Target, the 5-fold beta-flower protein from Clostridium thermarum (possibly one domain of it): MEQIYDGNERKCGYMKNNIIYDKHGRKKGFIHDNVIFDKHCNPIAYVEDNMLFDMHGCPLGFIHGWEIYDMEGKRVGKVNSSWAGLLAAAGLIYLLGGFGGYGYRYGYGYGYGYGYGYNPFFGGYFW

Starting binder, a 65-residue minibinder: PPPPPPPPAARRLLQALYHMLMAFENKSDSELVEELEELIEEYEDNNHDPAIYERIKKVLRKLIQ

A model of the two together, with the target as the first chain:
């Protein structure tokens, strides 16, 4: 089991057997081969060369050591011991809206991440 | 030398799907595994059509529960 911490070093979930859980033990997704999936098996993000991308190829953030940063260089999460745990942390934090300001889960309101999570080429989210 | 550019999202997904298929072989319902293999091949052959991925997703949910 890998404990997941947010940018304030508070526990926000965990990974067990490559499955992502929130702090209440609810399954949020899973990890396979550097791709992060939600609980419905939608791919939501992937990692290449320690860089995190959404499935439209837009950068979300990056990994340095056991820590995860947004594209402005703010730490948004950390783990203690494993690469799979890092990916799980990135996935959980993305689902909680921790990258790029207003966040994925708070898609309500003005100022919501206009460039991230939306692909104007397809008129919406690609997956 | 500079780091290589990130691969397209669909290529990374395809690699992960084939790796999952290998992990399921001989460990899961053979009809589902065969269906998944056929769908992944169709996805690859049809320029990563999202409609085919919707079908992949349904089979994956049965295999990973």
């Amino acid at each position: 089991m890998e404990q997941i911490y947010d940018g304030n070093e508070r526990k926000c979930g965990y990974m067990k057997n490559n499955i992502i859980y929130d702090k209440h033990g609810r399954k949020k997704g899973f990890i396979h081969d550097n791709v992060i999936f939600d609980k419905h098996c939608n791919p939501i993000a992937y990692v290449e060369d320690n860089m995190l991308f959404d499935m439209h190829g837009c950068p979300l953030g990056f990994i340095h050591g056991w820590e995860i940063y947004d594209m402005e260089g703010k730490r948004v999460g950390k783990v203690n011991s494993s690469w799979a745990g890092l990916l799980a942390a990135a996935g959980l934090i993305y689902l909680l809206g921790g990258f790029g300001g207003y966040g994925y889960r708070y898609g309500y309101g003005y100022g919501y991440g206009y460039g991230y999570g939306y692909n104007p080429f397809f008129g919406g989210y690609f997956w | 030398p500079p780091p290589p550019p990130p691969p397209p999202a669909a290529r990374r997904l395809l690699q992960a799907l084939y790796h999952m298929l290998m992990a399921f072989e001989n460990k899961s319902d053979s009809e589902l595994v065969e269906e998944l293999e056929e769908l992944i091949e169709e996805y690859e052959d049809n320029n990563h059509d999202p409609a085919i991925y919707e079908r992949i997703k349904k089979v994956l949910r049965k295999l990973i529960q």

The structures here, and every verdict on which design is better, come from computation; nobody has measured binding for any of them.

### Candidate 1: R12H and A23E

Both mutations are on the binder's helix 1. In the starting design R12 forms a salt bridge with the target's E48, a strand residue, while A23 has no steady contact with the target. R12H swaps a long, charged side chain for a compact aromatic one, and A23E puts a negative charge where there was only a methyl group.

By the model, this candidate is far more likely to bind than the starting design, so it becomes the best design so far. H12 now hydrogen-bonds to N34 and E48 and lies against N34, Y46 and E48, whereas E23 only grazes H32. Histidine probably suits this spot because its ring can both stack and hydrogen-bond, though the two mutations are not tested apart.

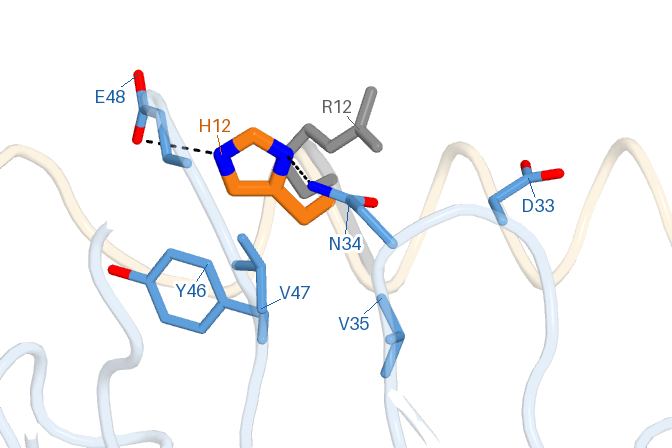
R12H in close-up, with the old side chain in gray, the new one in orange and target residues D33, N34, V35, Y46, V47 and E48 in blue. The close-ups each come from a single predicted structure, whose polar contacts are dashed; the discussion ignores those that don't recur across predictions.

### Candidate 2: R11K and H19Y

Next door to H12, R11 makes a salt bridge with the target's E48. Two turns further along helix 1, H19 hydrogen-bonds to D33, a loop residue of the target, and rests against it. R11K keeps the positive charge on a different side chain; H19Y trades one aromatic ring for a larger one.

Predicted binding is reduced, and both original residues stay. K11 has no steady contact with the target, and Y19 keeps only a marginal touch on D33. Keeping the charge at position 11 is evidently not enough to keep the salt bridge in this model. Which loss matters more can't be told from the pair.

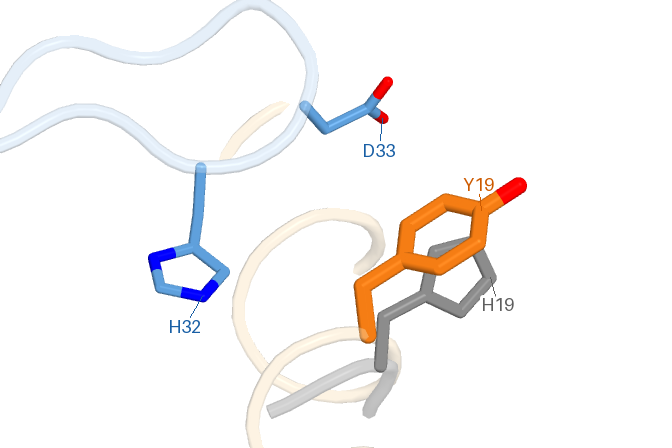
H19Y in close-up, with target residues H32 and D33.

### Candidate 3: P3N and K57L

P3 sits in the binder's proline-rich leading loop and just brushes the target's Y116. K57, on helix 3, lies over C41 and N42 in a target loop and hydrogen-bonds to N42. P3N introduces a polar side chain, and K57L replaces a charged chain with a greasy one.

The candidate is far inferior by the score, so neither mutation is carried forward. The model gives no reliable placement of this binder, which leaves no new contacts to interpret. One plausible reason is that leucine cannot hydrogen-bond to N42 as lysine does, but P3N changed too.

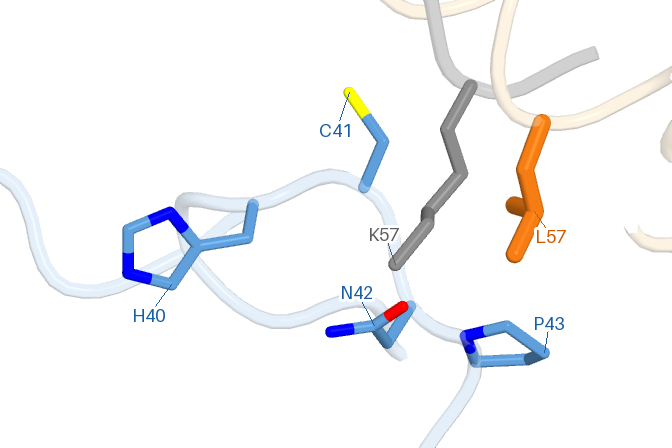
K57L in close-up, with target residues H40, C41, N42 and P43.

### Candidate 4: A9L and A16S

These are two small helix 1 residues facing the target. A9 touches Y46 and M55, and A16 sits against V35. A9L adds hydrophobic bulk; A16S adds little more than a hydroxyl.

Predicted binding is essentially unchanged, and the best design so far stays as it was. L9 keeps Y46 and M55 and adds P43, while S16 hydrogen-bonds to H32 and leans on D33 instead of V35. The whole pose shifts, so the extra contact at position 9 may be offset by changes elsewhere.

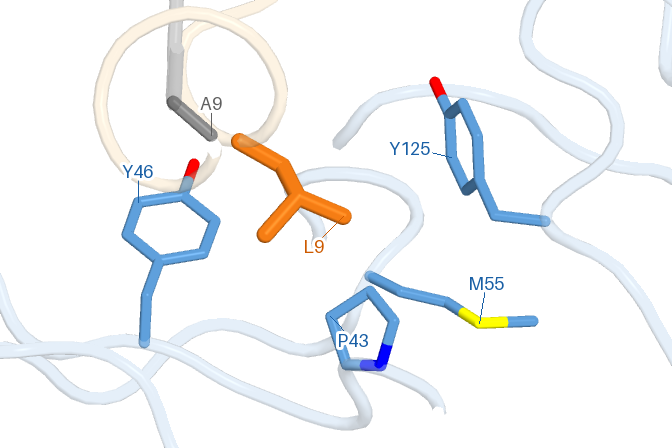
A9L in close-up, with target residues P43, Y46, M55 and Y125.

### Candidate 5: L13T and E23D

L13 is a hydrophobic contact in the middle of helix 1, set against the target's F37 and P43. E23, near the end of that helix, only skims H32. L13T makes the first side chain smaller and more polar, and E23D shortens the second while keeping its charge.

By the model, this one is much less likely to bind, and L13 and E23 remain. No trustworthy pose comes out, so the new contacts are unknown. Threonine probably offers F37 and P43 too little greasy surface, although E23D cannot be formally cleared.

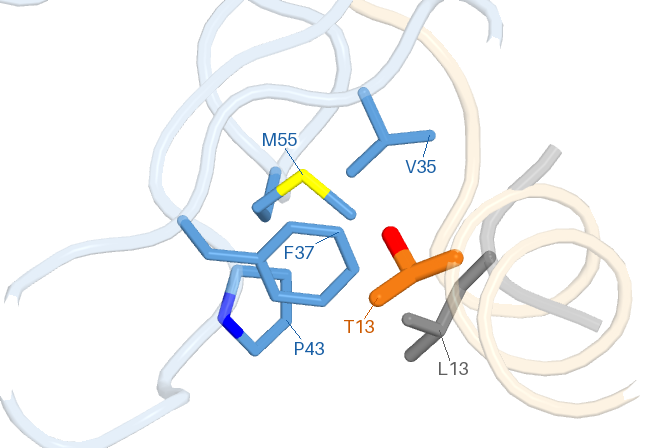
L13T in close-up, with the variant laid onto the earlier design's pose and target residues V35, F37, P43 and M55.

### Candidate 6: P6E and H19S

P6, in the leading loop, makes slight contact with the target's G57. H19 is still hydrogen-bonded to D33 and resting on it. P6E brings in a flexible, charged side chain, and H19S cuts an aromatic residue down to a small polar one.

Predicted binding is improved, and both mutations are carried forward. E6 now pairs backbone to backbone with M55 and covers H56, while S19 gives up D33 for a hydrogen bond to H32. The gain may come largely from the loop being better anchored, but the two mutations arrive together.

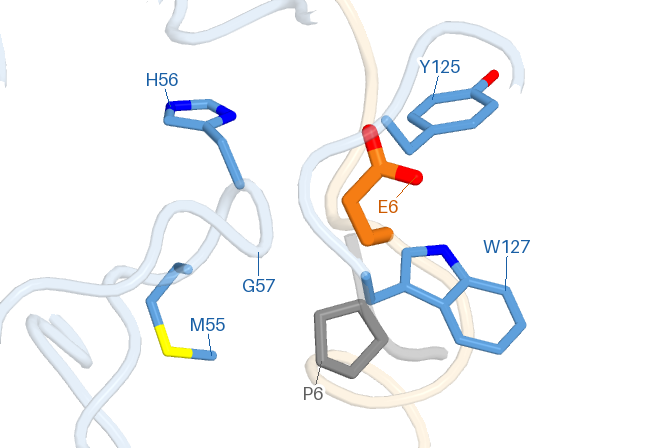
P6E in close-up, with the old binder laid onto the new pose and target residues M55, H56, G57, Y125 and W127.

### Candidate 7: P8R and I64R

P8, at the start of helix 1, has marginal contact with Y46 and E48. I64, near the end of helix 3, lies against F30, a strand residue of the target. Each mutation installs a long, positively charged arginine, one near an acidic residue and one over an aromatic ring.

The candidate is superior by the score and becomes the best design so far. R8 forms a salt bridge with E48, R64 still covers F30, and H12 shows a hydrogen bond to E48 in this model. Opposite charges at R8 and E48 offer a simple likely reason, though I64R may contribute as well.

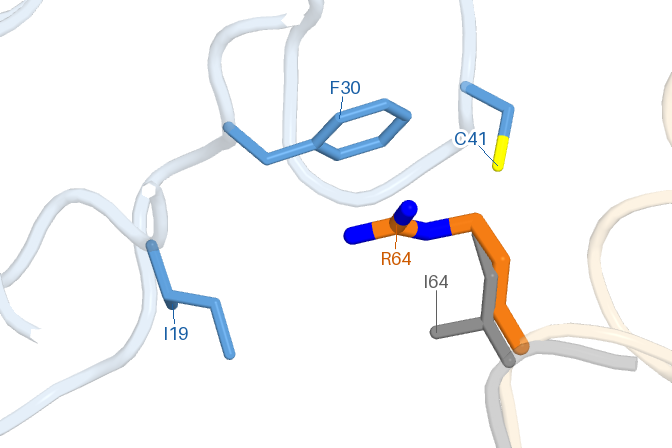
I64R in close-up, with target residues I19, F30 and C41.

### Candidate 8: D29E and K57V

D29 is in a binder loop with no steady contact with the target, and D29E merely lengthens an acidic side chain. K57 still lies over C41 and N42 with its hydrogen bond to N42; K57V makes it short, branched and hydrophobic.

Predicted binding is sharply reduced, and the mutations are dropped. V57 only grazes H40, C41, N42 and P43. Nearby, R61 picks up contacts with H40 and C41 and a hydrogen bond to N42, but Y53 loses its bond to the backbone of C41. Since D29 and E29 both stay clear of the target, K57V is the likelier culprit, probably because valine is too short and nonpolar to replace lysine.

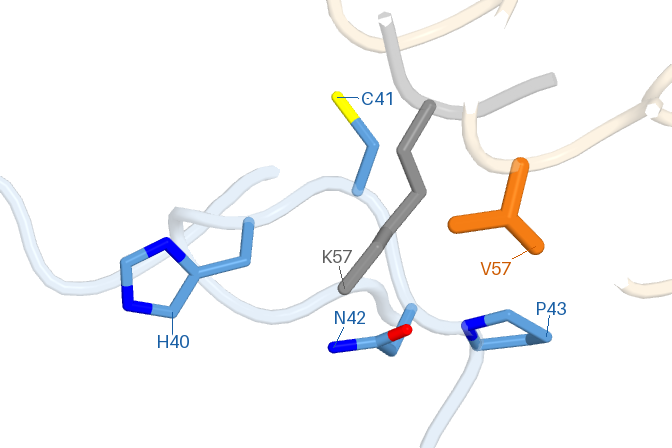
K57V in close-up, with target residues H40, C41, N42 and P43.

### Candidate 9: Y53K and K57M

Both positions are on helix 3, over the same target loop. Y53 hydrogen-bonds to the backbone of C41 and rests on P43, and K57 holds C41 and N42 as before. Y53K exchanges an aromatic ring for a charged chain; K57M keeps a long chain but removes its charge.

This is a far weaker binder by prediction, so Y53 and K57 are retained. K53 has no steady contact, and M57 touches P43 rather than C41 and N42. R61 and S19 gain some packing, but in the leading loop P5 loses M55 and E6 loses its backbone pairing. Losing the polar contacts with the C41 and N42 stretch probably hurts, with no way to divide the blame.

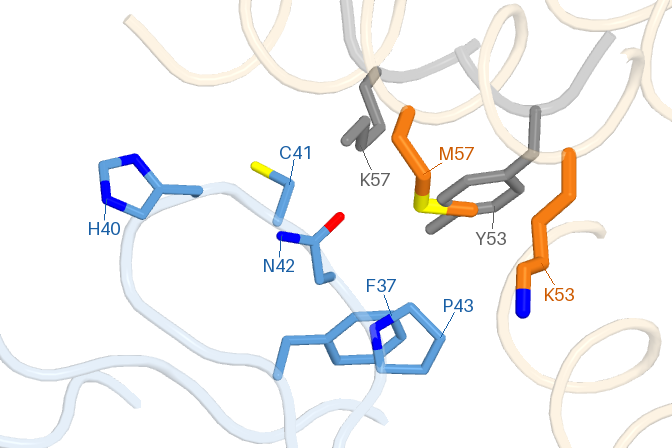
K57M and Y53K in close-up, with target residues F37, H40, C41, N42 and P43.

### Candidate 10: Q15R and S19T

On helix 1, Q15 glances off D33, and S19 hydrogen-bonds to H32. Q15R introduces a positive charge near that aspartate. S19T keeps the hydroxyl and adds a methyl group.

The score barely moves, and the best design so far stands. R15 touches D33 no more firmly than Q15 did. T19 lies against H32 and D33 and hydrogen-bonds to D33 instead of H32, while P3 gains contact with W127. Serine and threonine are chemically close, which may be why one hydrogen bond simply replaces another.

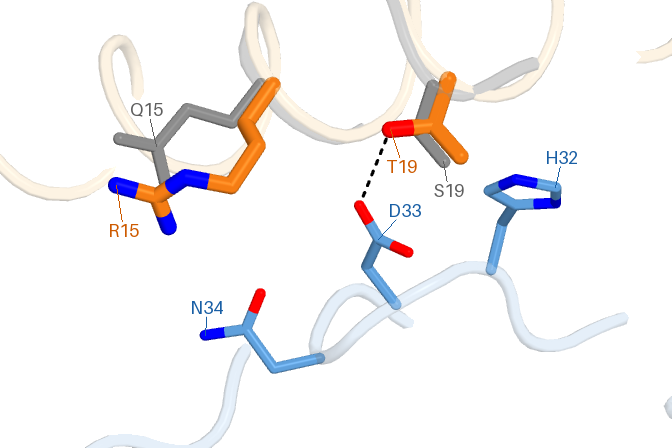
S19T and Q15R in close-up, with target residues H32, D33 and N34.

### Candidate 11: K57Y and R61I

K57 has its usual contacts with C41 and N42. One turn on, R61 only skirts H40 and C41. K57Y puts a large aromatic ring over the loop, and R61I replaces a charged chain with a branched hydrophobic one.

By the model, binding is far less likely, and neither mutation is kept. Y57 still covers C41 and N42 but lacks the hydrogen bond to N42, and I61 touches what R61 touched. The salt bridge between R11 and E48 also disappears, some distance away. Contact area alone seems not to make up for lysine's polar contact, though R61I clouds the reading.

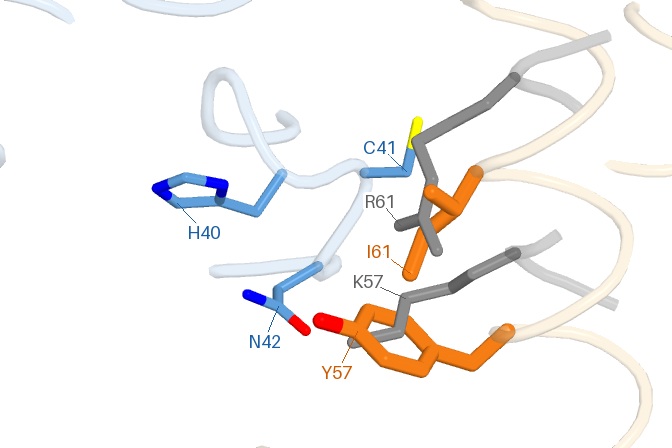
K57Y and R61I in close-up, with target residues H40, C41 and N42.

### Candidate 12: M20L and R61A

M20, on helix 1, sits against H32 and F37, and R61 has its marginal touch on H40 and C41. M20L is a swap between hydrophobic residues of similar size; R61A removes nearly the whole side chain.

Predicted binding is about the same, so there is no reason to change the design. L20 keeps H32 but lets go of F37, and A61 still brushes C41. Leucine's similar greasiness probably softens the first change, and R61 had little contact to lose.

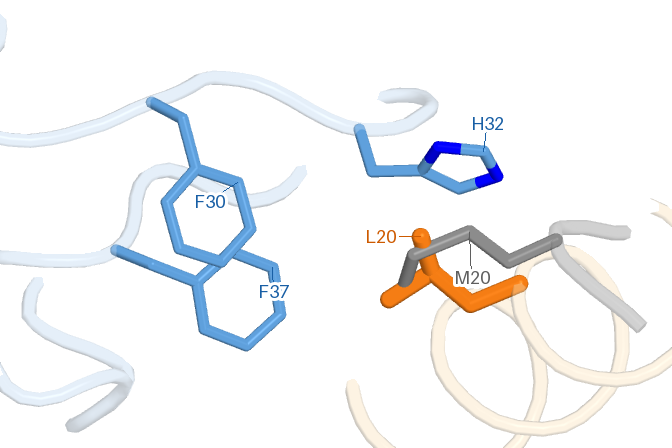
M20L in close-up, with target residues F30, H32 and F37.

### Candidate 13: A16S and E23Q

A16 rests on V35, and E23 grazes H32. A16S is tried again, now on a different background, beside E23Q, which removes a negative charge at almost constant size.

Neither better nor worse to any useful degree, the candidate leaves the best design so far in place. S16 keeps V35 and hydrogen-bonds to the backbone of H32, and Q23 touches H32 as lightly as E23 did. Serine is only slightly larger than alanine, so it probably fits the same space.

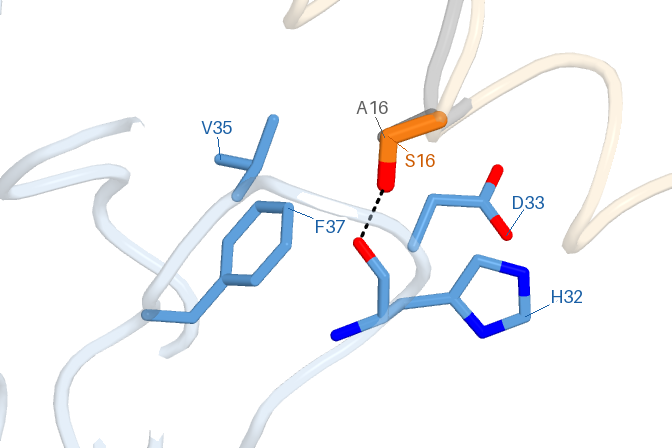
A16S in close-up, with target residues H32, D33, V35 and F37.

### Candidate 14: E6V and S19N

E6 by now hydrogen-bonds to Y46, pairs backbone to backbone with M55, and covers H56 and G57. S19 hydrogen-bonds to H32. E6V gives the loop a nonpolar, branched side chain, and S19N gives the helix a bulkier polar one.

The result is far inferior by the score, and E6 and S19 stay. With no dependable pose, the new contacts can't be read. Valine's side chain cannot hydrogen-bond to Y46, a likely part of the problem, but S19N may share in it.

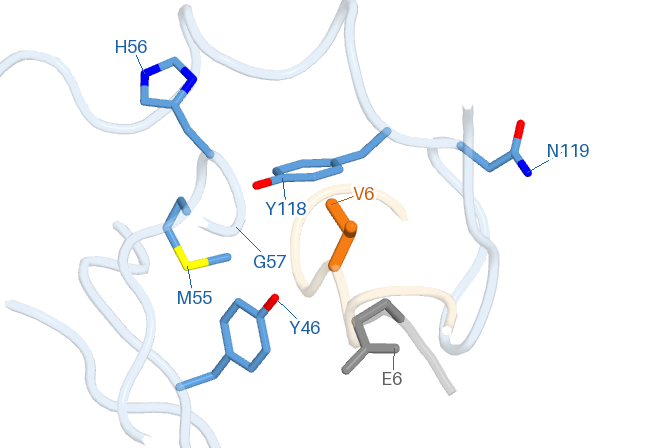
E6V in close-up, with target residues Y46, M55, H56, G57, Y118 and N119.

### Candidate 15: E6D and A16L

The same loop residue, E6, with its contacts to Y46, M55, H56 and G57, is now shortened by one carbon with its charge intact. On helix 1, A16L puts a much larger hydrophobic side chain against V35.

Predicted binding drops heavily, and both mutations are discarded. Again the model settles on no reliable pose. Leucine may be too big for the space alanine occupies, or aspartate too short to reach what glutamate reaches; this pair cannot say which.

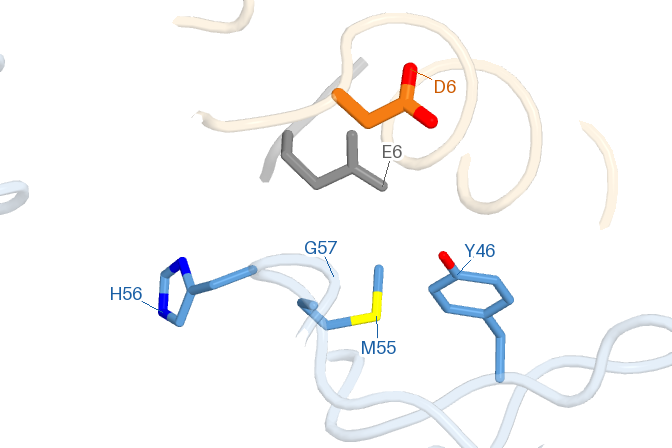
E6D in close-up, with the variant laid onto the earlier design's pose and target residues Y46, M55, H56 and G57.

### Candidate 16: P2A and A16I

P2, near the tip of the leading loop, has no steady contact with the target. A16 still sits on V35. P2A removes a proline ring, and A16I tries a branched hydrophobic residue in alanine's place.

By the model, this candidate is much less likely to bind, and the best design so far is unchanged. No confident placement emerges here either. Because P2 does not touch the target, A16I is the stronger suspect, with bulk the probable fault.

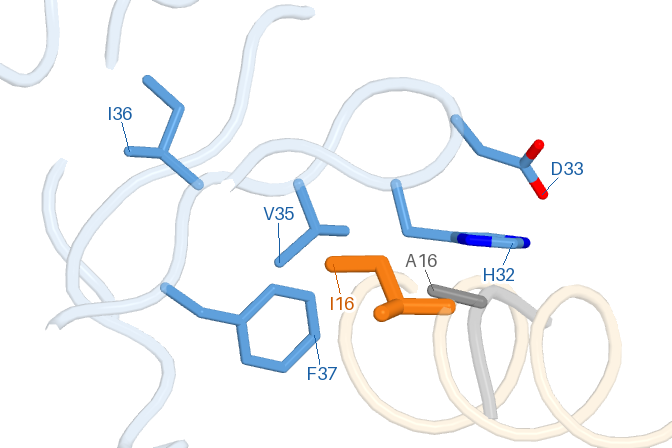
A16I in close-up, with the variant laid onto the earlier design's pose and target residues H32, D33, V35, I36 and F37.

### The final design and what this target wants

The best design overall is the one reached at candidate 7. It carries R12H, A23E, P6E, H19S, P8R and I64R, and is predicted to be far superior to the start.

Final binder: PPPPPEPRAARHLLQALYSMLMEFENKSDSELVEELEELIEEYEDNNHDPAIYERIKKVLRKLRQ

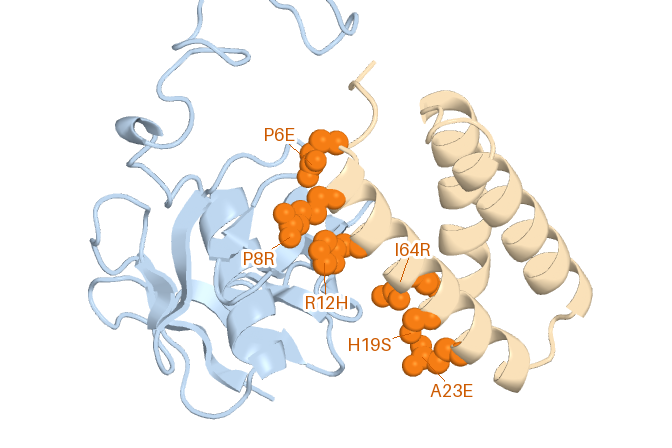
The whole final complex, with the target in pale blue, the binder in pale orange and the side chains that differ from the start shown as orange spheres.

The predictions favor positive charge facing the target's E48: R8 and R11 both form salt bridges there, with H12 between N34, Y46 and E48. Lysine at 11 loses its contact, in a candidate that also changed H19.

Along helix 1, they favor leucine at 13 against F37 and P43, and a small residue at 16 beside V35. Serine is tolerated at 16, while both candidates with a larger hydrophobic residue there fail badly, each with a second mutation. Position 19 seems to suit a small hydroxyl residue, serine or threonine; tyrosine and asparagine appear only in losing pairs. Methionine or leucine will do at 20.

On helix 3, K57 is the clearest position to leave alone. Leucine, valine, methionine and tyrosine all come out far worse, always with a partner mutation, and none is seen to keep the hydrogen bond to N42. Y53 probably matters too, for its bond to the backbone of C41, though it was changed only alongside K57. R61 looks dispensable, since alanine is tolerated there, and arginine at 64 can cover F30.

In the leading loop, glutamate at 6 is favored for its contacts with Y46, M55, H56 and G57, and the valine and aspartate candidates both do far worse. What to avoid, then, is bulk at 16, lost greasy surface at 13, and trading away the polar contacts at 6 and 57.